Researcher: A phenylalanine on one of the target's helices sits at the heart of this site. The target is the putative pyridoxamine 5'-phosphate oxidase domain-containing protein from bacteria: MGFRDFDQAEIEATLARERVVRIAFSGAGEQYLVPVFFAWHEGALWGLTTPGRKTQLAKANPAVAFQVDSSATTGPWEWSSVTGEGTFEFIEDPAAVGAFAPLLQARLADAPEWAQKALFERFARLGRVPFRITPTALFGRAHEQE

The starting design is a 94-residue minibinder: GEEEVRRVAAEIKKLLEEANAVLEKGDNPKQKRFMRVGLGTFDDNPAAQEVVLEFLLNYFPIQEVPEEAKEILAKIRAKYEEFLAALKALAEEQ

Computed backbone of the complex, before any changes:
């Protein structure tokens, strides 16, 4: 049984476990796909990124596609993948930012020193953009050995 | 101005070194790593200092640290308020 579709519980388990999401931004004939750190929380993908091309595209067109998978851990032959569509939202409310900050801390606590340092330096140089993606569609699939 | 920001940052750095010394005596590798990276990043400029302090004060699980470290972190939080005020004042001068 090579391919298998996920139910909702398996989709949410994958989103809760993984820490990197690939987000596809688009607009005016452009497409831009980047990996971003995130946490699954209250039915949405929450994260902290930097200003740049992705945020310029999101301001013009908040509709995004995204993908999360396990292949960096499990290899190319057995893996779990969640794809989705949603709305990219800039979080400007301090109360909302404060509510999810501990989840980001929990995800960052395991990062090696070089990764934490790189994030601090990047955020200091470029700034910080809290965001939330509320899914409008989610689809999960696995490639497994029986 | 800039001198006030720098003076408050220097005071905070001394407190960060004190907190790190307390945490280095303990056996929580995540806390040690987080503080070590923060200290190593702290010196460069006010933006880096602000990021380090935001992450330390908002993302660091204070409730899980030794009591002596909690007292030092509370002092850092108070000085952070002075630091933010100094940054605001500097921005208004420009």
């Amino acid at each position: 049984m090579g391919f298998r579709d996920f139910d909702q519980a398996e989709i949410e388990a994958t989103l809760a476990r993984e820490r990197v999401v690939r987000i596809a931004f688009s607009g005016a004939g452009e497409q831009y796909l980047v990996p971003v750190f995130f946490a699954w929380h209250e039915g949405a993908l929450w994260g902290l990124t930097t200003p740049g091309r992705k945020t310029q595209l999101a301001k013009a067109n908040p509709a995004v596609a995204f993908q999360v998978d396990s292949s960096a851990t499990t290899g190319p032959w057995e893996w779990s993948s969640v794809t989705g569509e949603g709305t990219f939202e800039f979080i400007e409310d301090p109360a909302a930012v404060g509510a999810f900050a501990p989840l980001l801390q929990a995800r960052l606590a395991d990062a090696p020193e070089w990764a934490q340092k790189a994030l601090f330096e990047r955020f200091a140089r470029l700034g910080r953009v809290p965001f939330r993606i509320t899914p409008t569609a989610l689809f999960g699939r696995a490639h497994e050995q029986e | 101005g800039e001198e006030e920001v720098r003076r408050v940052a220097a005071e905070i750095k001394k407190l960060l070194e004190e907190a790190n010394a307390v945490l280095e005596k303990g056996d929580n590798p995540k806390q040690k790593r987080f503080m070590r990276v923060g200290l190593g990043t702290f010196d460069d400029n006010p933006a880096a200092q602000e990021v380090v302090l935001e992450f330390l004060l908002n993302y660091f699980p204070i409730q899980e640290v030794p009591e002596e470290a909690k007292e030092i972190l509370a002092k850092i939080r108070a000085k952070y308020e002075e630091f933010l005020a100094a940054l605001k004042a500097l921005a208004e001068e420009q």

How do they meet?

Modeller: The binder's second and third helices surround that ring, target Phe120, with Phe34, Val37, Thr41, Val51 and Phe55. Residues numbered above 100 are always the target's, and all substitutions are the binder's. Every structure and outcome here is a prediction, with no measured affinity behind it.

Researcher: What does the first step, p.Phe34Tyr/p.Arg36Tyr/p.Val37Thr in helix 2, do?

Modeller: It is predicted to diminish binding, so the start remains the current lead. No reliable complex emerges. Two greasy neighbours of Phe120 acquire hydroxyls and the Arg36 salt bridge to Glu113 is removed, but their effects cannot be separated.

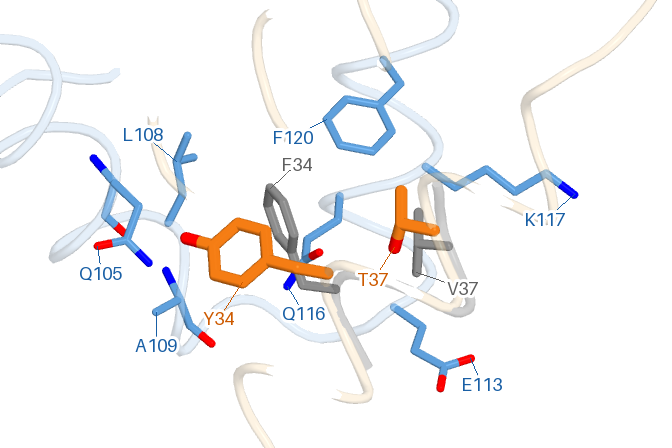
p.Val37Thr and p.Phe34Tyr, overlaid on the earlier pose near Gln116 and Phe120, with old side chains gray, new ones orange and target residues blue. Dashes in these pictures mark polar contacts in a single prediction; only those that persist from model to model count as bonds in the text.

Researcher: And p.Val8Ile/p.Asp44Glu/p.Ala47Glu, one in each helix?

Modeller: These are predicted to boost binding greatly and become the current lead. Glu44, longer than aspartate, reaches target Lys117 for a salt bridge, and binder Val52 joins the packing on Phe120. Glu47 only grazes Ala124, where alanine had packed, and Ile8 lies off the interface. The bridge may help, though it isn't tested alone.

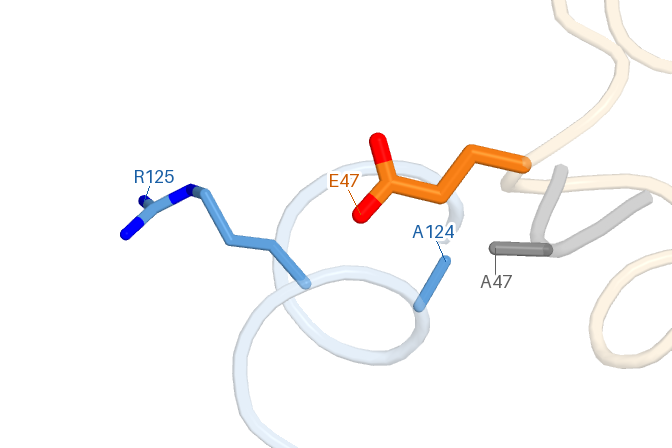
p.Ala47Glu near Ala124 and Arg125, with the old binder overlaid on the new pose.

Researcher: What about p.Val37Leu/p.Thr41Ile/p.Val52Ile/p.Glu64Asp?

Modeller: The set is expected to diminish binding and is dropped. Leu37 keeps valine's partners, Ile41 adds Glu121, Ile52 adds Ala124, and Asp64, in a loop, makes no lasting contact. However, Val51 leaves Phe120 and Ala124, and the Glu44 bridge breaks. Extra bulk around Phe120 may shift the helices.

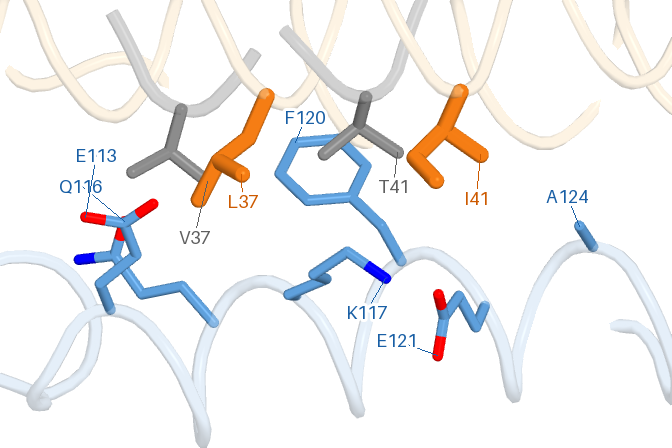
p.Val37Leu and p.Thr41Ile near Lys117, Phe120 and Glu121.

Researcher: How does p.Arg33Gln/p.Thr41Ser/p.Val51Thr/p.Glu54Arg fare?

Modeller: It is predicted to diminish binding sharply, leaving no credible pose and the lead unchanged. Arg33 had hydrogen-bonded to the target backbone at Ala109 and Ala111, which shorter glutamine may not reach. Two Phe120 contacts become more polar, and Arg54 puts a positive charge where glutamate paired with Arg128.

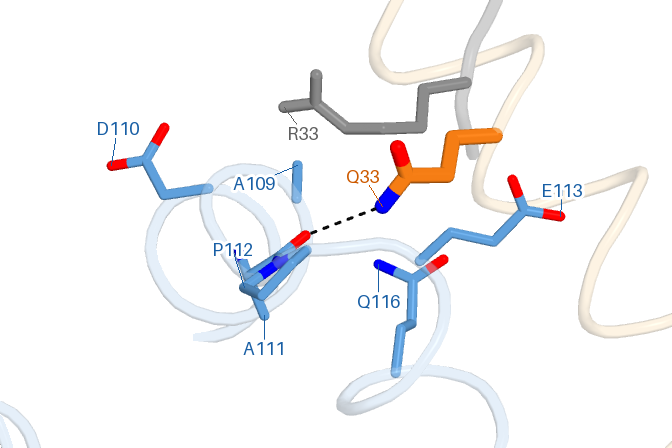
p.Arg33Gln beside the target stretch from Ala109 to Glu113.

Researcher: And p.Phe60Glu, in helix 3?

Modeller: Predicted binding diminishes, so phenylalanine stays. It only brushed Gln105, glutamate holds no target contact, and other residues actually gain some. The contacts don't explain this loss.

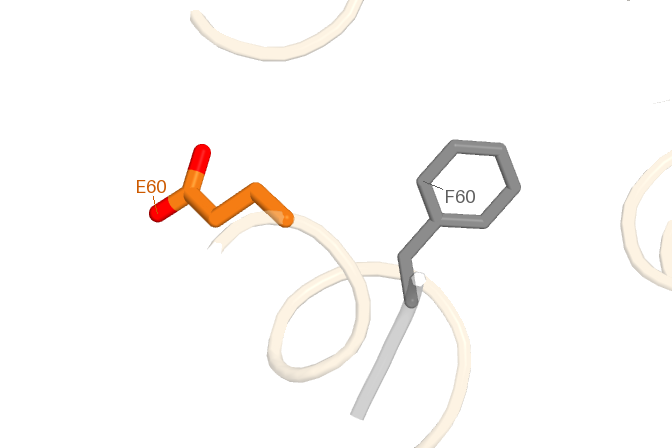
p.Phe60Glu, with the old binder overlaid on the new pose and no target residue close enough to draw.

Researcher: What happens with p.Ile62Thr, further along that helix?

Modeller: It is predicted to boost binding greatly, giving a new current lead. Isoleucine had no stable contact, while threonine just touches Pro102. Elsewhere, binder Glu50 pairs with Arg128, Asn58 meets Ala101 and Arg33 meets Gln116, though Val51 leaves Phe120. The smaller, polar side chain may let the helix settle differently.

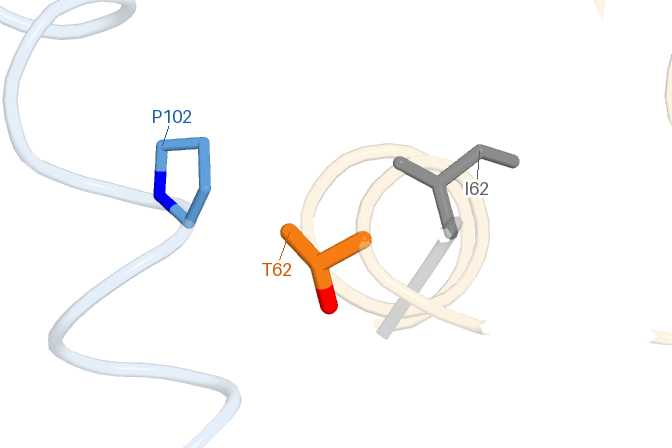
p.Ile62Thr beside Pro102.

Researcher: Next, p.Lys30Val/p.Glu50Gly/p.Val51Ala/p.Tyr59Arg?

Modeller: Binding is predicted to diminish steeply, and the variant, with no dependable pose, is discarded. It removes the Lys30 bridge to Asp110 and the Glu50 bridge to Arg128, trims Val51 against Phe123, and replaces a ring lying on Gln105, Ala106 and Ala109. Any of these could contribute.

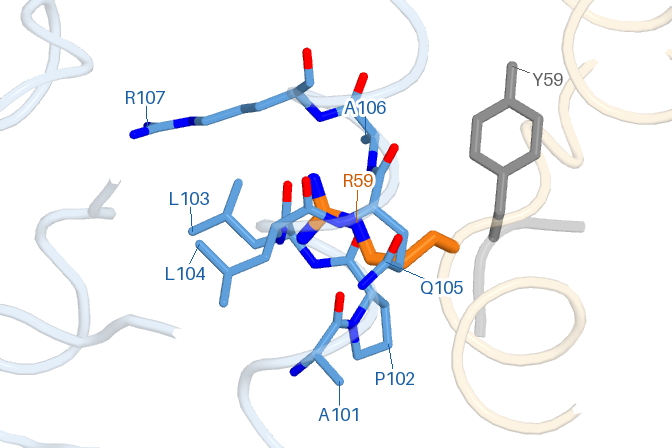
p.Tyr59Arg, overlaid on the earlier pose near Gln105 and Ala106.

Researcher: And p.Arg7Lys, in helix 1?

Modeller: Predicted binding is essentially unchanged, and the lead keeps arginine. Both residues are positive, and neither engages the target.

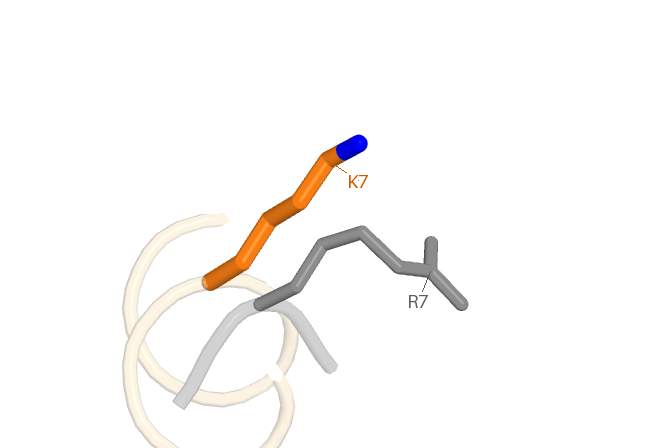
p.Arg7Lys, with no target residue near enough to draw.

Researcher: What about p.Asn58Asp, in helix 3?

Modeller: This is predicted to diminish binding markedly and is rejected. Asparagine rested on Ala101, whereas aspartate forms a salt bridge with Arg128. Meanwhile Glu50 loses its own bridge there, and Phe34 leaves Leu108 and Ala109. The new charge seems to compete for the arginine and pull the binder out of position.

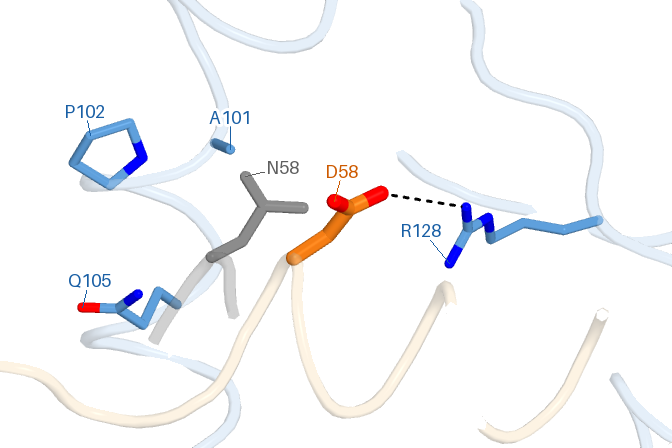
p.Asn58Asp with Ala101, Gln105 and Arg128.

Researcher: How about p.Phe34Leu/p.Ala48Gly/p.Phe55Trp?

Modeller: They are expected to diminish binding severely, with no trustworthy complex, so the lead stands. Binder Phe55 had nestled among target Leu48, Leu108, Phe120 and Phe123, where tryptophan may be too large. Leucine offers less surface than Phe34 to Leu108 and Phe120, and glycine could loosen helix 3.

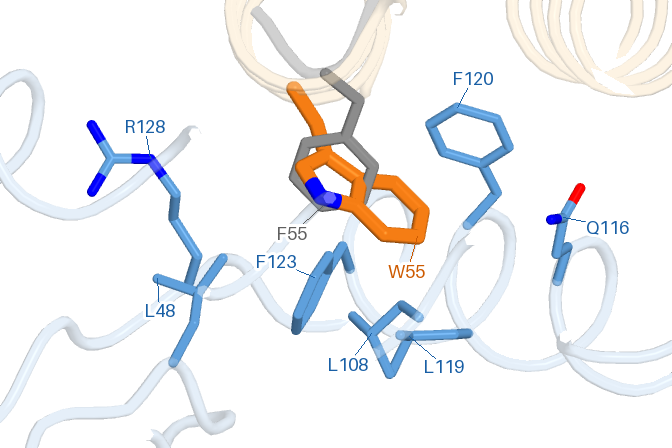
p.Phe55Trp among target Leu48, Leu108, Phe120 and Phe123.

Researcher: And p.Lys30His/p.Asn58Val/p.Thr62Ile?

Modeller: Again the prediction is greatly diminished binding and no convincing pose, so none is kept. Histidine is a poor stand-in for lysine's charge at Asp110, valine changes the contact with Ala101, and Ile62 undoes a substitution that helped on its own.

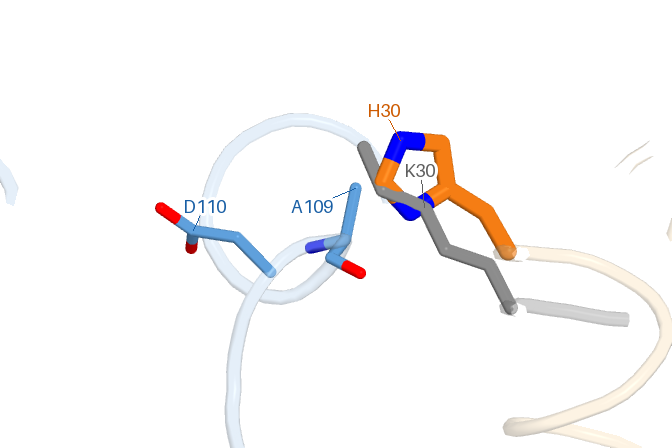
p.Lys30His beside Ala109 and Asp110.

Researcher: What does p.Glu50Asp/p.Glu54Lys/p.Tyr59Leu do to helix 3?

Modeller: It is predicted to diminish binding heavily and is set aside without a reliable pose. Both glutamates had paired with Arg128, and now one is shortened and the other reversed in charge, which probably repels it. Leucine also gives up tyrosine's broad face against Gln105.

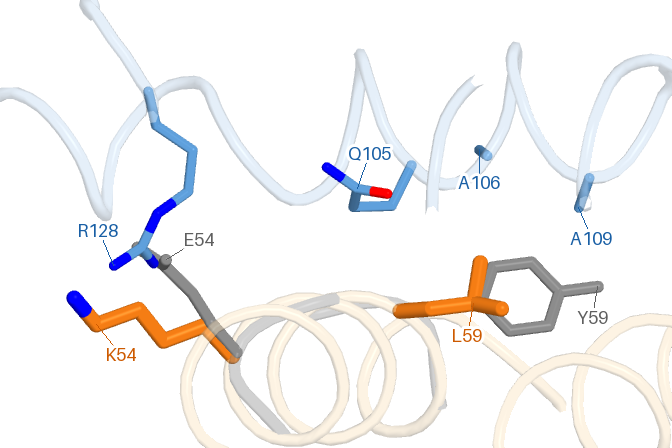
p.Tyr59Leu and p.Glu54Lys, overlaid on the earlier pose near Gln105, Ala109 and Arg128.

Researcher: And p.Val37Tyr alone?

Modeller: That one change is predicted to diminish binding drastically, so valine stays. It fitted among Glu113, Gln116, Lys117 and Phe120, while tyrosine yields no believable complex. The space is probably too tight for a ring.

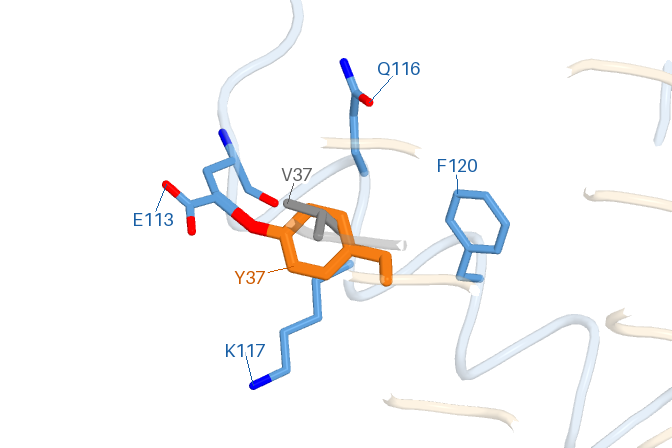
p.Val37Tyr among Glu113, Gln116, Lys117 and Phe120.

Researcher: What of p.Arg33Val/p.Ala48Thr/p.Glu54Asp/p.Phe55Tyr?

Modeller: Computed binding diminishes greatly, the pose is unresolved, and the lead holds. Valine cannot make the side-chain hydrogen bonds of Arg33, aspartate has less reach toward Arg128, and Tyr55 brings a hydroxyl to a greasy pocket. Thr48 adds bulk near Ala124. No single culprit can be assigned.

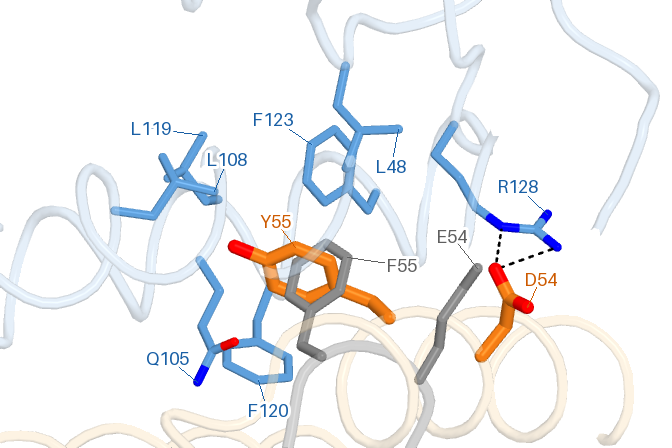
p.Phe55Tyr and p.Glu54Asp near Phe120, Phe123 and Arg128.

Researcher: And p.Gly26Ile/p.Lys30Ile/p.Val37Thr/p.Pro61Ala?

Modeller: Together they are predicted to boost binding and become the current lead. Ile30 trades the salt bridge for packing on Ala109 and Asp110. Thr37, about valine's size, gives up Phe120 but hydrogen-bonds to Gln116. Binder Asn45 bonds to Glu121, Val51 returns to Phe120, and Arg33 shifts one backbone bond from Ala109 to Asp110. Positions 26 and 61 stay off the target. Thr37 also appeared in the first step, so its company seems to matter.

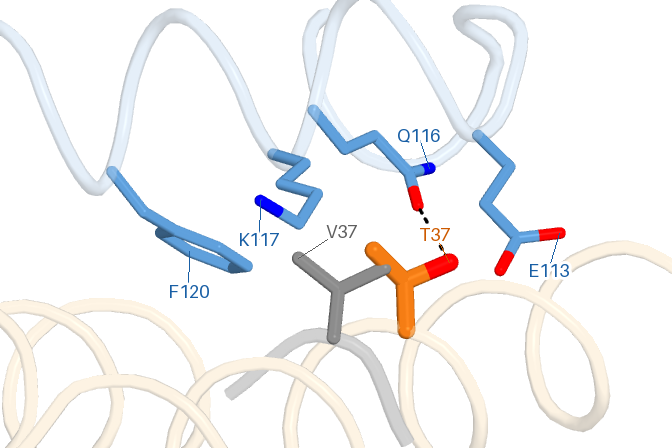
p.Val37Thr with Glu113, Gln116, Lys117 and Phe120.

Researcher: What about p.Arg6Lys/p.Ile30Lys/p.Thr37Val/p.Glu44Asp?

Modeller: This is predicted to diminish binding and is not adopted. Lys30 regains its bridge and Val37 regains Phe120, but the hydrogen bonds to Gln116 and Glu121 go. Asp44 loses glutamate's faint touch on Lys117, and position 6 is off the interface. That supports Ile30, Thr37 and Glu44 as a group only.

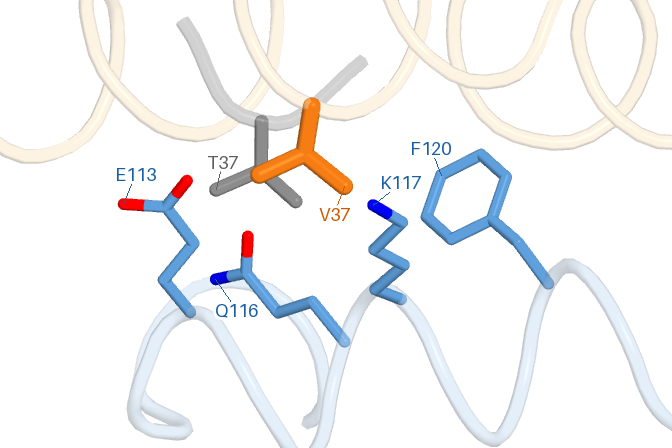
p.Thr37Val with Glu113, Gln116, Lys117 and Phe120.

Researcher: Which design comes out best, and what does this target want?

Modeller: The best carries p.Val8Ile/p.Gly26Ile/p.Lys30Ile/p.Val37Thr/p.Asp44Glu/p.Ala47Glu/p.Pro61Ala/p.Ile62Thr. It is predicted to boost binding greatly over the start, with a confidently modelled interface: GEEEVRRIAAEIKKLLEEANAVLEKIDNPIQKRFMRTGLGTFDENPEAQEVVLEFLLNYFATQEVPEEAKEILAKIRAKYEEFLAALKALAEEQ

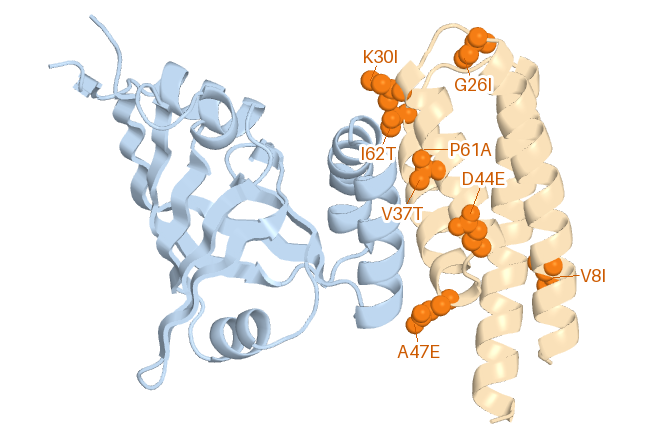
The final complex, with the target pale blue, the binder pale orange and side chains that differ from the start as orange spheres.

Modeller: The predictions favor a close-fitting, mostly nonpolar cover for target Phe120, made from binder Phe34, Thr41, Val51, Val52 and Phe55, with Tyr59 lying over Gln105. Around it they favor Arg33 for the backbone at Asp110 and Ala111, Asn45 for Glu121, and Glu50 and Glu54 for Arg128. Position 37 suits a small branched residue, with threonine alongside Ile30 in the best design. Position 58 prefers neutral asparagine to aspartate, and 62 prefers threonine to isoleucine.

The clearest things to avoid are a ring at 37, a competing acid at 58, and glutamate in place of Phe60. Extra bulk around Phe120, replacing Arg33 and putting a positive charge opposite Arg128 also look unfavorable, though those appear only in combinations.